# Side-chain replacements in a nanobody against a lipid-transfer protein

The target was a non-specific lipid-transfer protein from the 50 kb inversion clade of plants.

Target sequence: MAVTKLALVGSMMACMMITCSYGESTLTCEQVTVWLLPCIPYGIFGGNVSSLCCQGVYSLNAAYKNGDDRRGACQCIKDRAALIPGIDYNYVNEVPEKCGTKCPFKVYPSTNCSAVN

Starting nanobody, numbered sequentially rather than by an antibody scheme: QVQLVESGGGLVQAGGSLRLSCAASGRTSGIINMGWFRQAQGKEREFVATINARDGSTYYTNSVKGRFTISRDDATNTVYLQMNSLKPEDTAIYYCAARVKDPDSTYEHYVSKRYWGQGTQVTVSS

Every structure and outcome here was computed, and none was measured.

## 1. R99K

R99K had an unfavorable predicted effect on binding relative to the template, the best design so far and initially the starting nanobody. In CDR3, R99 hydrogen-bonded to the backbone of target I44 and G86 and formed a salt bridge with target D88. Lysine kept these interactions but lost the packing against D88, while binder N33 lost contact with target F45. Arginine's broad, flat tip probably filled the site better.

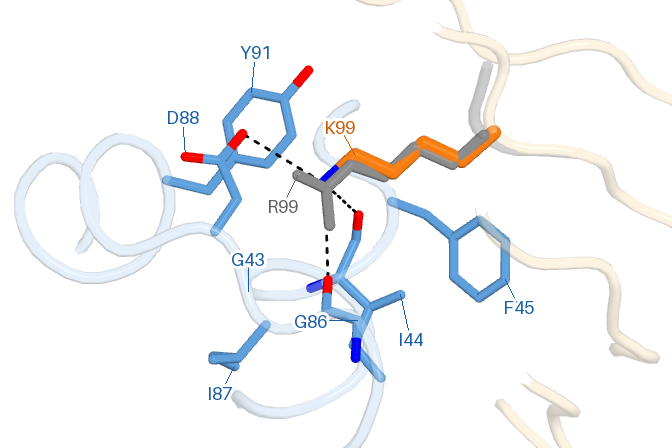
R99K near target I44, F45, G86 and D88, with the old side chain gray, the new one orange and target residues blue. Only one of the repeated predictions is pictured each time, with dashes for its possible hydrogen bonds; only those that persist from model to model count as bonds in the text.

## 2. N33D/R114Y

The N33D/R114Y mutant was expected to bind far less avidly than the template, and no reliable pose emerged. N33 in CDR1 had rested against target I44 and F45, while R114 in CDR3 had met target F45, G46 and G47. A charge beside hydrophobic residues may have been costly, as may the loss of R114's hydrogen bond to the G46 backbone.

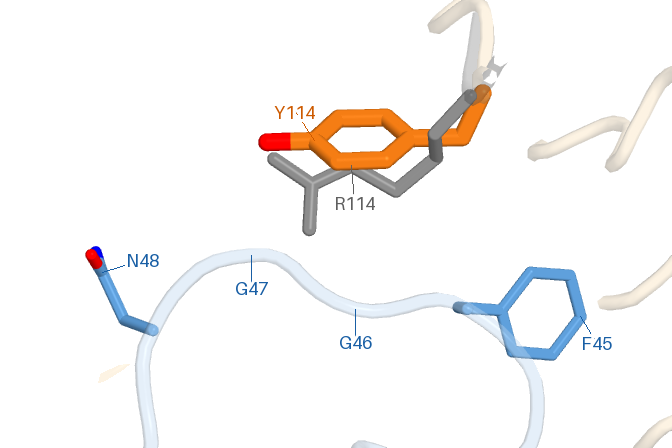
R114Y overlaid on the template's pose, near target F45, G46 and G47.

## 3. S112T

The S112T variant was predicted to bind less tightly than the template. S112 in CDR3 only grazed target D88 and Y91, whereas threonine formed a hydrogen bond to Y91. The contacts did not explain the decline: an added hydrogen bond was no guarantee of a better design.

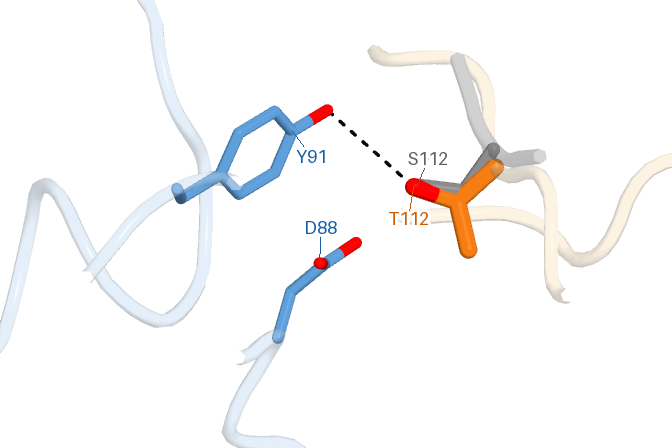
S112T beside target D88 and Y91.

## 4. D55L/Y59S

D55L/Y59S came out as probably far looser than the template, with no dependable placement on the target. Both positions lay in CDR2, where D55 had brushed target P85 and Y59 had leaned on target I40. Serine could offer little of the ring's hydrophobic surface, a plausible cost, although D55L may also have contributed.

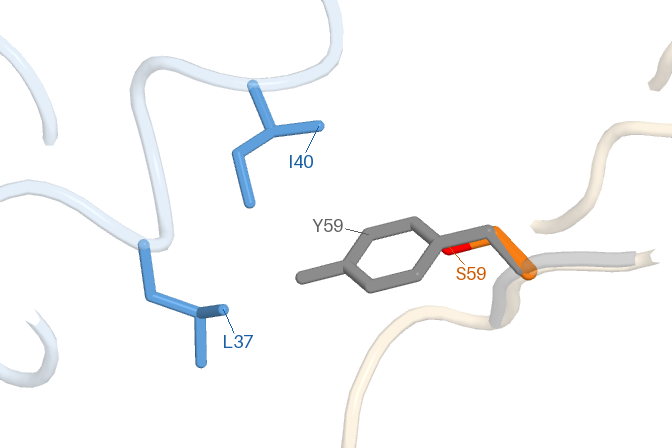
Y59S overlaid on the template's pose, near target L37 and I40.

## 5. G35L/S57D

For G35L/S57D, the computed effect on binding was strongly unfavorable, and the pose was uncertain. G35 in CDR1 had lain just within reach of target F45, and S57 in CDR2 against target P85. Leucine may have crowded the phenylalanine, or aspartate may have suited the nonpolar proline ring poorly.

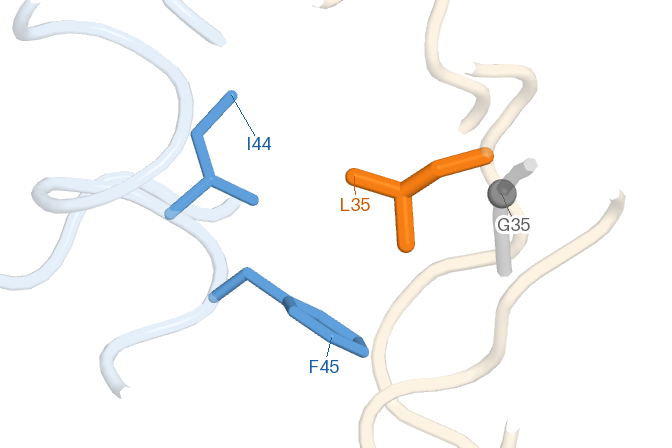
G35L near target I44 and F45.

## 6. N33D/S57G/A97D/Y110R

The N33D/S57G/A97D/Y110R mutant was expected to bind much more weakly than the template and could not be placed reliably. Binder N33 and A97, the latter in CDR3, had both touched target F45, so two carboxylates were introduced where that ring had sat. Glycine removed the side chain facing target P85. Arginine might have complemented target D88, which binder Y110 had touched, but any such benefit went unseen.

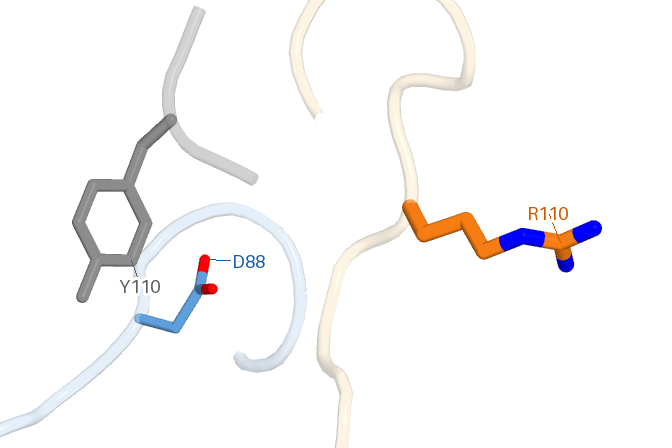
Y110R overlaid on the template's pose, near target D88.

## 7. A97I/Y110Q

The A97I/Y110Q variant was predicted to bind far more tightly and became the template. Isoleucine kept alanine's contact with target F45 and offered it more hydrophobic surface. Q110 only skimmed target I87 and D88, where tyrosine had pressed against D88, and binder R114 lost its hydrogen bond to the target's G46 backbone. Better filling around F45 was a reasonable explanation, but neither replacement was tested separately.

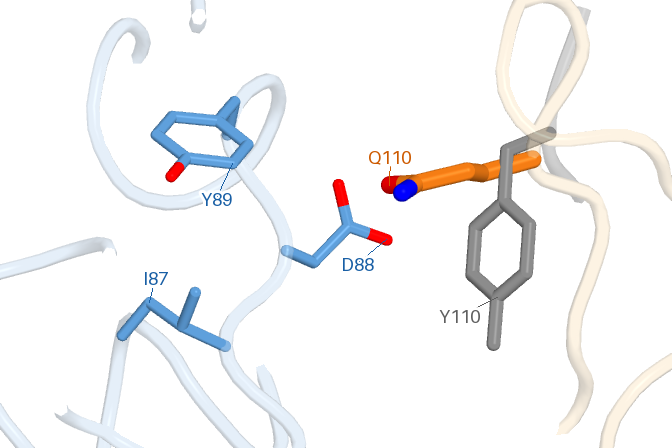
Y110Q near target I87, D88 and Y89.

## 8. I32Q/N33P/I97L/R99L

I32Q/N33P/I97L/R99L registered as probably much looser than the template, without a trustworthy pose. Leucine could not reproduce R99's backbone hydrogen bonds or its salt bridge to target D88. Proline may have distorted CDR1 beside target I44 and F45, and I97L reshaped another F45 contact. Binder I32 had been only marginally in touch with target G86.

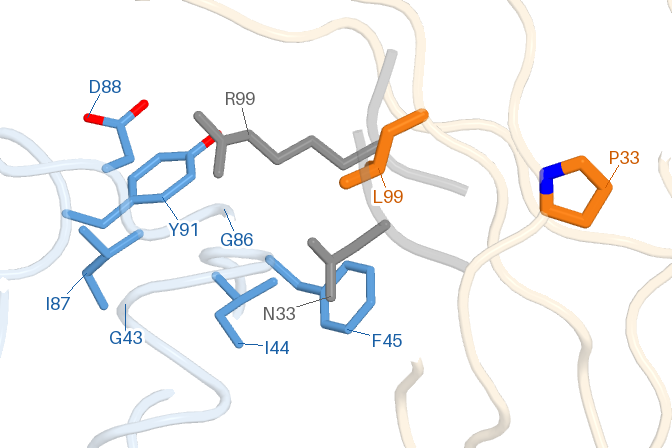
R99L and N33P overlaid on the template's pose, near target I44, F45, G86 and D88.

## 9. Y59R/I97S

Y59R/I97S was computed to be highly unfavorable for binding and gave no convincing complex. In this template, Y59 lay against target I40 and P41 and hydrogen-bonded to the backbone of target L37, while I97 met target F45. Both replacements put more polar groups against a largely hydrophobic helical surface, which probably suited it poorly.

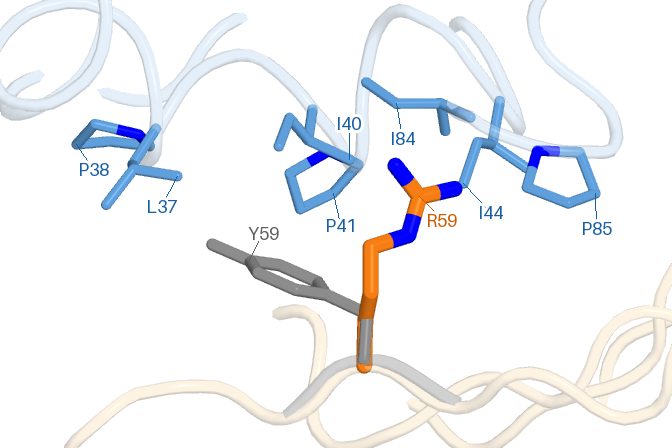
Y59R overlaid on the template's pose, near target L37, I40 and P41.

## 10. I32L/G35S/Y107D/R114V

The I32L/G35S/Y107D/R114V mutant was expected to bind far less avidly than the template, and its position remained unresolved. Binder I32, G35 and Y107 had made only glancing contacts with target G86, F45 and P109, respectively. R114 had done more, lying along target F45 and G46 and hydrogen-bonding to the F45 backbone. Valine lacked both that reach and a side-chain donor, making it a plausible but unproven cause.

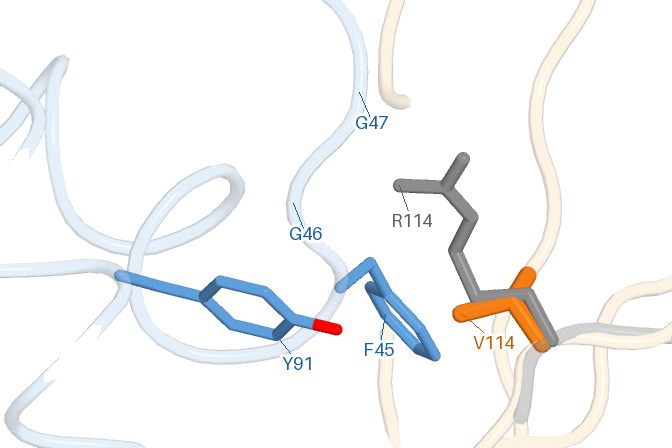
R114V overlaid on the template's pose, near target F45, G46 and G47.

## 11. S112L/R114Q

The S112L/R114Q variant was predicted to bind much less tightly than the template. Q114 lost arginine's backbone hydrogen bond and merely brushed target F45 and Y91. L112 grazed target G86 and I87, whereas serine had grazed Y91. Binder R99 also lost its hydrogen bond to target G86 and its packing against D88, and binder D55 loosened from target P85. The disturbance thus appeared to spread beyond the replaced residues.

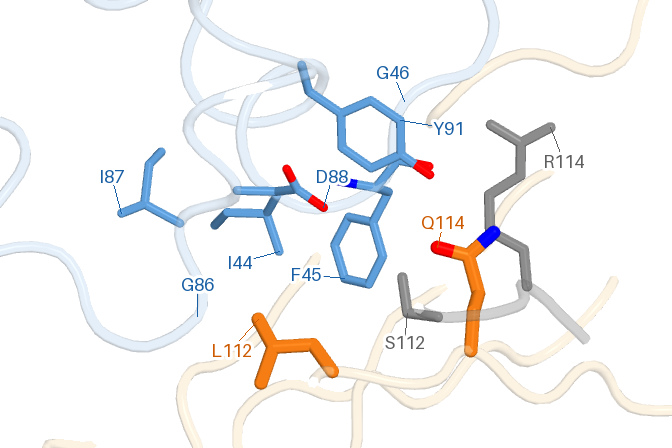
R114Q and S112L near target F45, G46, G86, I87 and Y91.

## 12. I32Y/N33V/R99Y/Y107M

I32Y/N33V/R99Y/Y107M looked probably far looser than the template in the predictions, which settled on no clear pose. Tyrosine at 99 could not form the salt bridge to target D88, and valine put a branched side chain where N33 had met target I44 and F45. Binder I32 and Y107 had been peripheral, so the other two replacements were likelier causes.

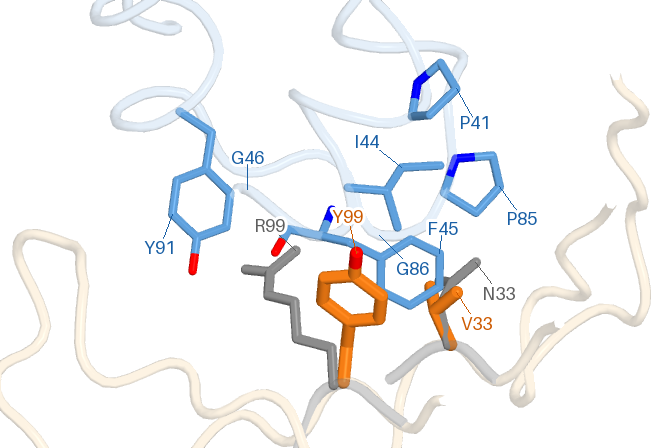
R99Y and N33V overlaid on the template's pose, near target I44, F45, G86 and Y91.

## 13. T50S/Y59F

The predicted effect of T50S/Y59F on binding was unfavorable. In CDR2, serine kept T50's contact with target F45, though with one methyl group fewer. F59 rested against target L37 and I40 but lost tyrosine's hydrogen bond to the L37 backbone and its contact with P41. Binder R114 gained contact with target G47. Either the missing methyl or the missing hydroxyl could have accounted for the decline.

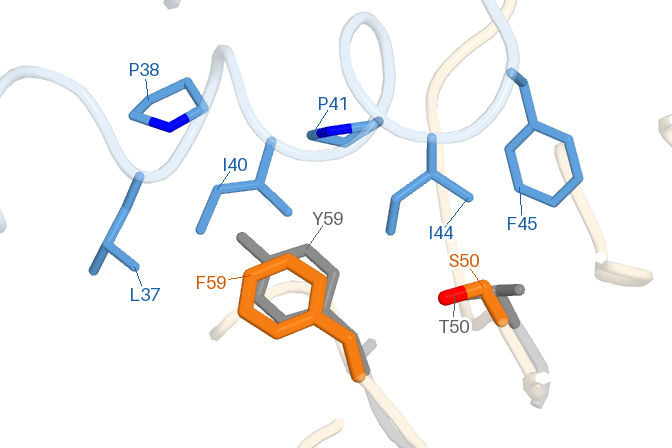
Y59F and T50S near target L37, I40, P41 and F45.

## 14. N52Y

The N52Y mutant was expected to bind more avidly and was carried forward as the template. N52 in CDR2 had touched target P85, and tyrosine extended that contact to G86. Binder F47, S57 and Y59 gained contacts with target F45, P85 and I84, respectively, while binder D55 lost its P85 contact and R114 its hydrogen bond to the F45 backbone. A longer side chain probably covered this target loop better.

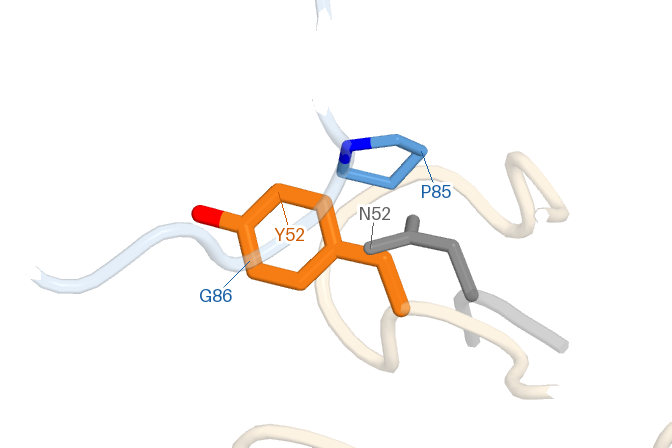
N52Y beside target P85 and G86.

## 15. M34V/Y52K/A98S/T106D

The M34V/Y52K/A98S/T106D variant was predicted to bind more tightly and became the template. K52 kept the contact with target P85, presumably through its methylene chain, but gave up G86, so an aromatic ring was apparently unnecessary. V34 in CDR1 grazed target F45 as methionine had. In CDR3, S98 newly brushed F45, and position 106 made no lasting target contact with either side chain. These contacts did not explain the gain.

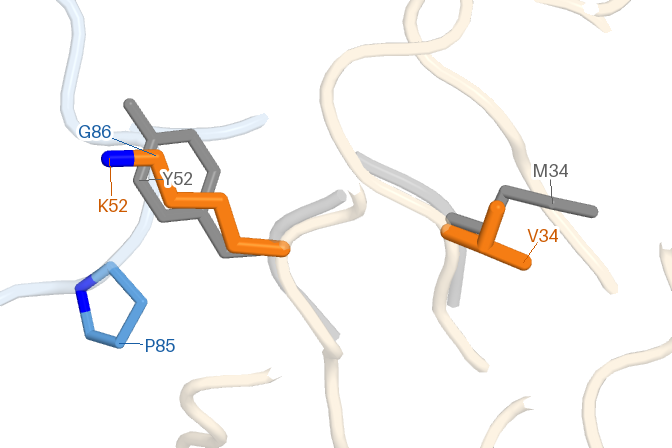
Y52K and M34V, with target P85 and G86.

## 16. T58S/Y59R

T58S/Y59R emerged as probably far looser than the template. CDR2 position 58 just reached target P85 both before and after. Y59 had spanned target I40, I84 and P85, but arginine retained only I40. The lost bridge between the target's helix and loop was the likelier cause, consistent with the poorer predictions for every variant that replaced Y59.

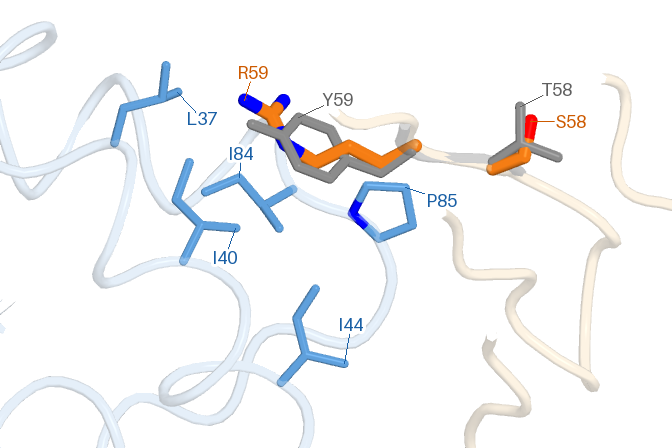
Y59R and T58S near target I40, I84 and P85.

## 17. T50F/R99N

T50F/R99N had a strongly unfavorable computed effect on binding, and the pose shifted. F50 reached target I40 and I44 as well as F45. N99 kept the F45 contact and the hydrogen bond to target G86, but lost the D88 salt bridge, the I44 hydrogen bond and the Y91 contact.

Binder I32 gained contacts with target P85 and G86, and binder E44 with target N48. However, binder F37, S57 and Y59 parted from target P41, P85 and I40, respectively. The bulky ring may have displaced the nanobody, the shorter asparagine may have anchored it poorly, or both.

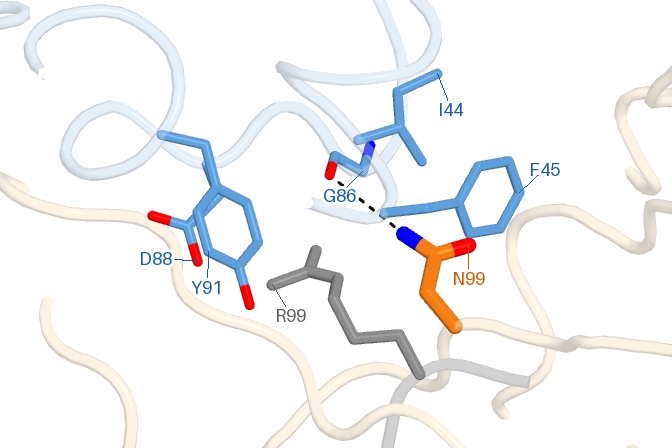
R99N near target I44, F45, G86, D88 and Y91.

## 18. T50Y

The T50Y mutant was expected to bind far less avidly than the template, and no credible pose was found. Threonine had sat directly against target F45. This single replacement suggested that there was too little room for an aromatic ring, in keeping with the shift seen in the variant containing T50F.

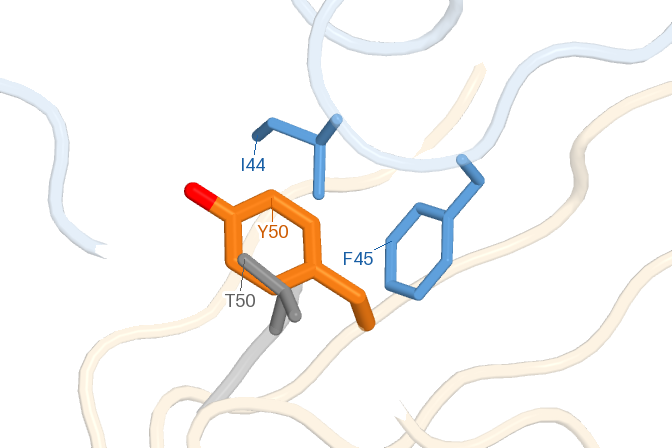
T50Y near target I44 and F45.

## The final design and what the target favored

Variant 15 was the best overall, with a confidently modelled interface and far stronger predicted binding than the starting nanobody. It carried M34V/N52K/A97I/A98S/T106D/Y110Q.

Final sequence: QVQLVESGGGLVQAGGSLRLSCAASGRTSGIINVGWFRQAQGKEREFVATIKARDGSTYYTNSVKGRFTISRDDATNTVYLQMNSLKPEDTAIYYCISRVKDPDSDYEHQVSKRYWGQGTQVTVSS

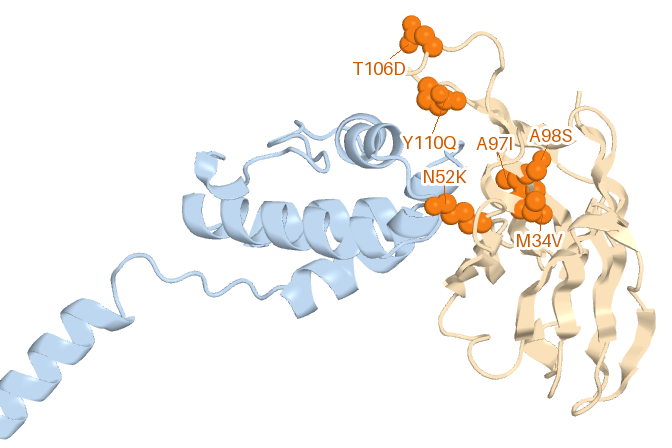
The final complex, with the target pale blue, the binder pale orange and side chains that differ from the start as orange spheres.

The predictions favored a close-fitting enclosure around target F45, formed by binder N33, T50, I97, R114 and the framework residues F37 and F47, which were never varied. Position 97 suited a branched hydrophobic side chain, although isoleucine arrived together with Y110Q. Position 50 suited a compact threonine, and position 33 kept its neutral asparagine.

Around this center, the predictions favored arginine at binder position 99, pairing with target D88 and hydrogen-bonding to the I44 and G86 backbone; even lysine fell short. They favored tyrosine at 59 across target I40, I84 and P85, and a long side chain at 52 against P85. Binder S112 was best left small beside target Y91, and R114 long enough to lie along target F45 to G47.

The changes to avoid were aromatic bulk at binder position 50, replacement of R99 and, on the evidence of combined replacements only, loss of Y59 or R114 and acidic side chains facing target F45.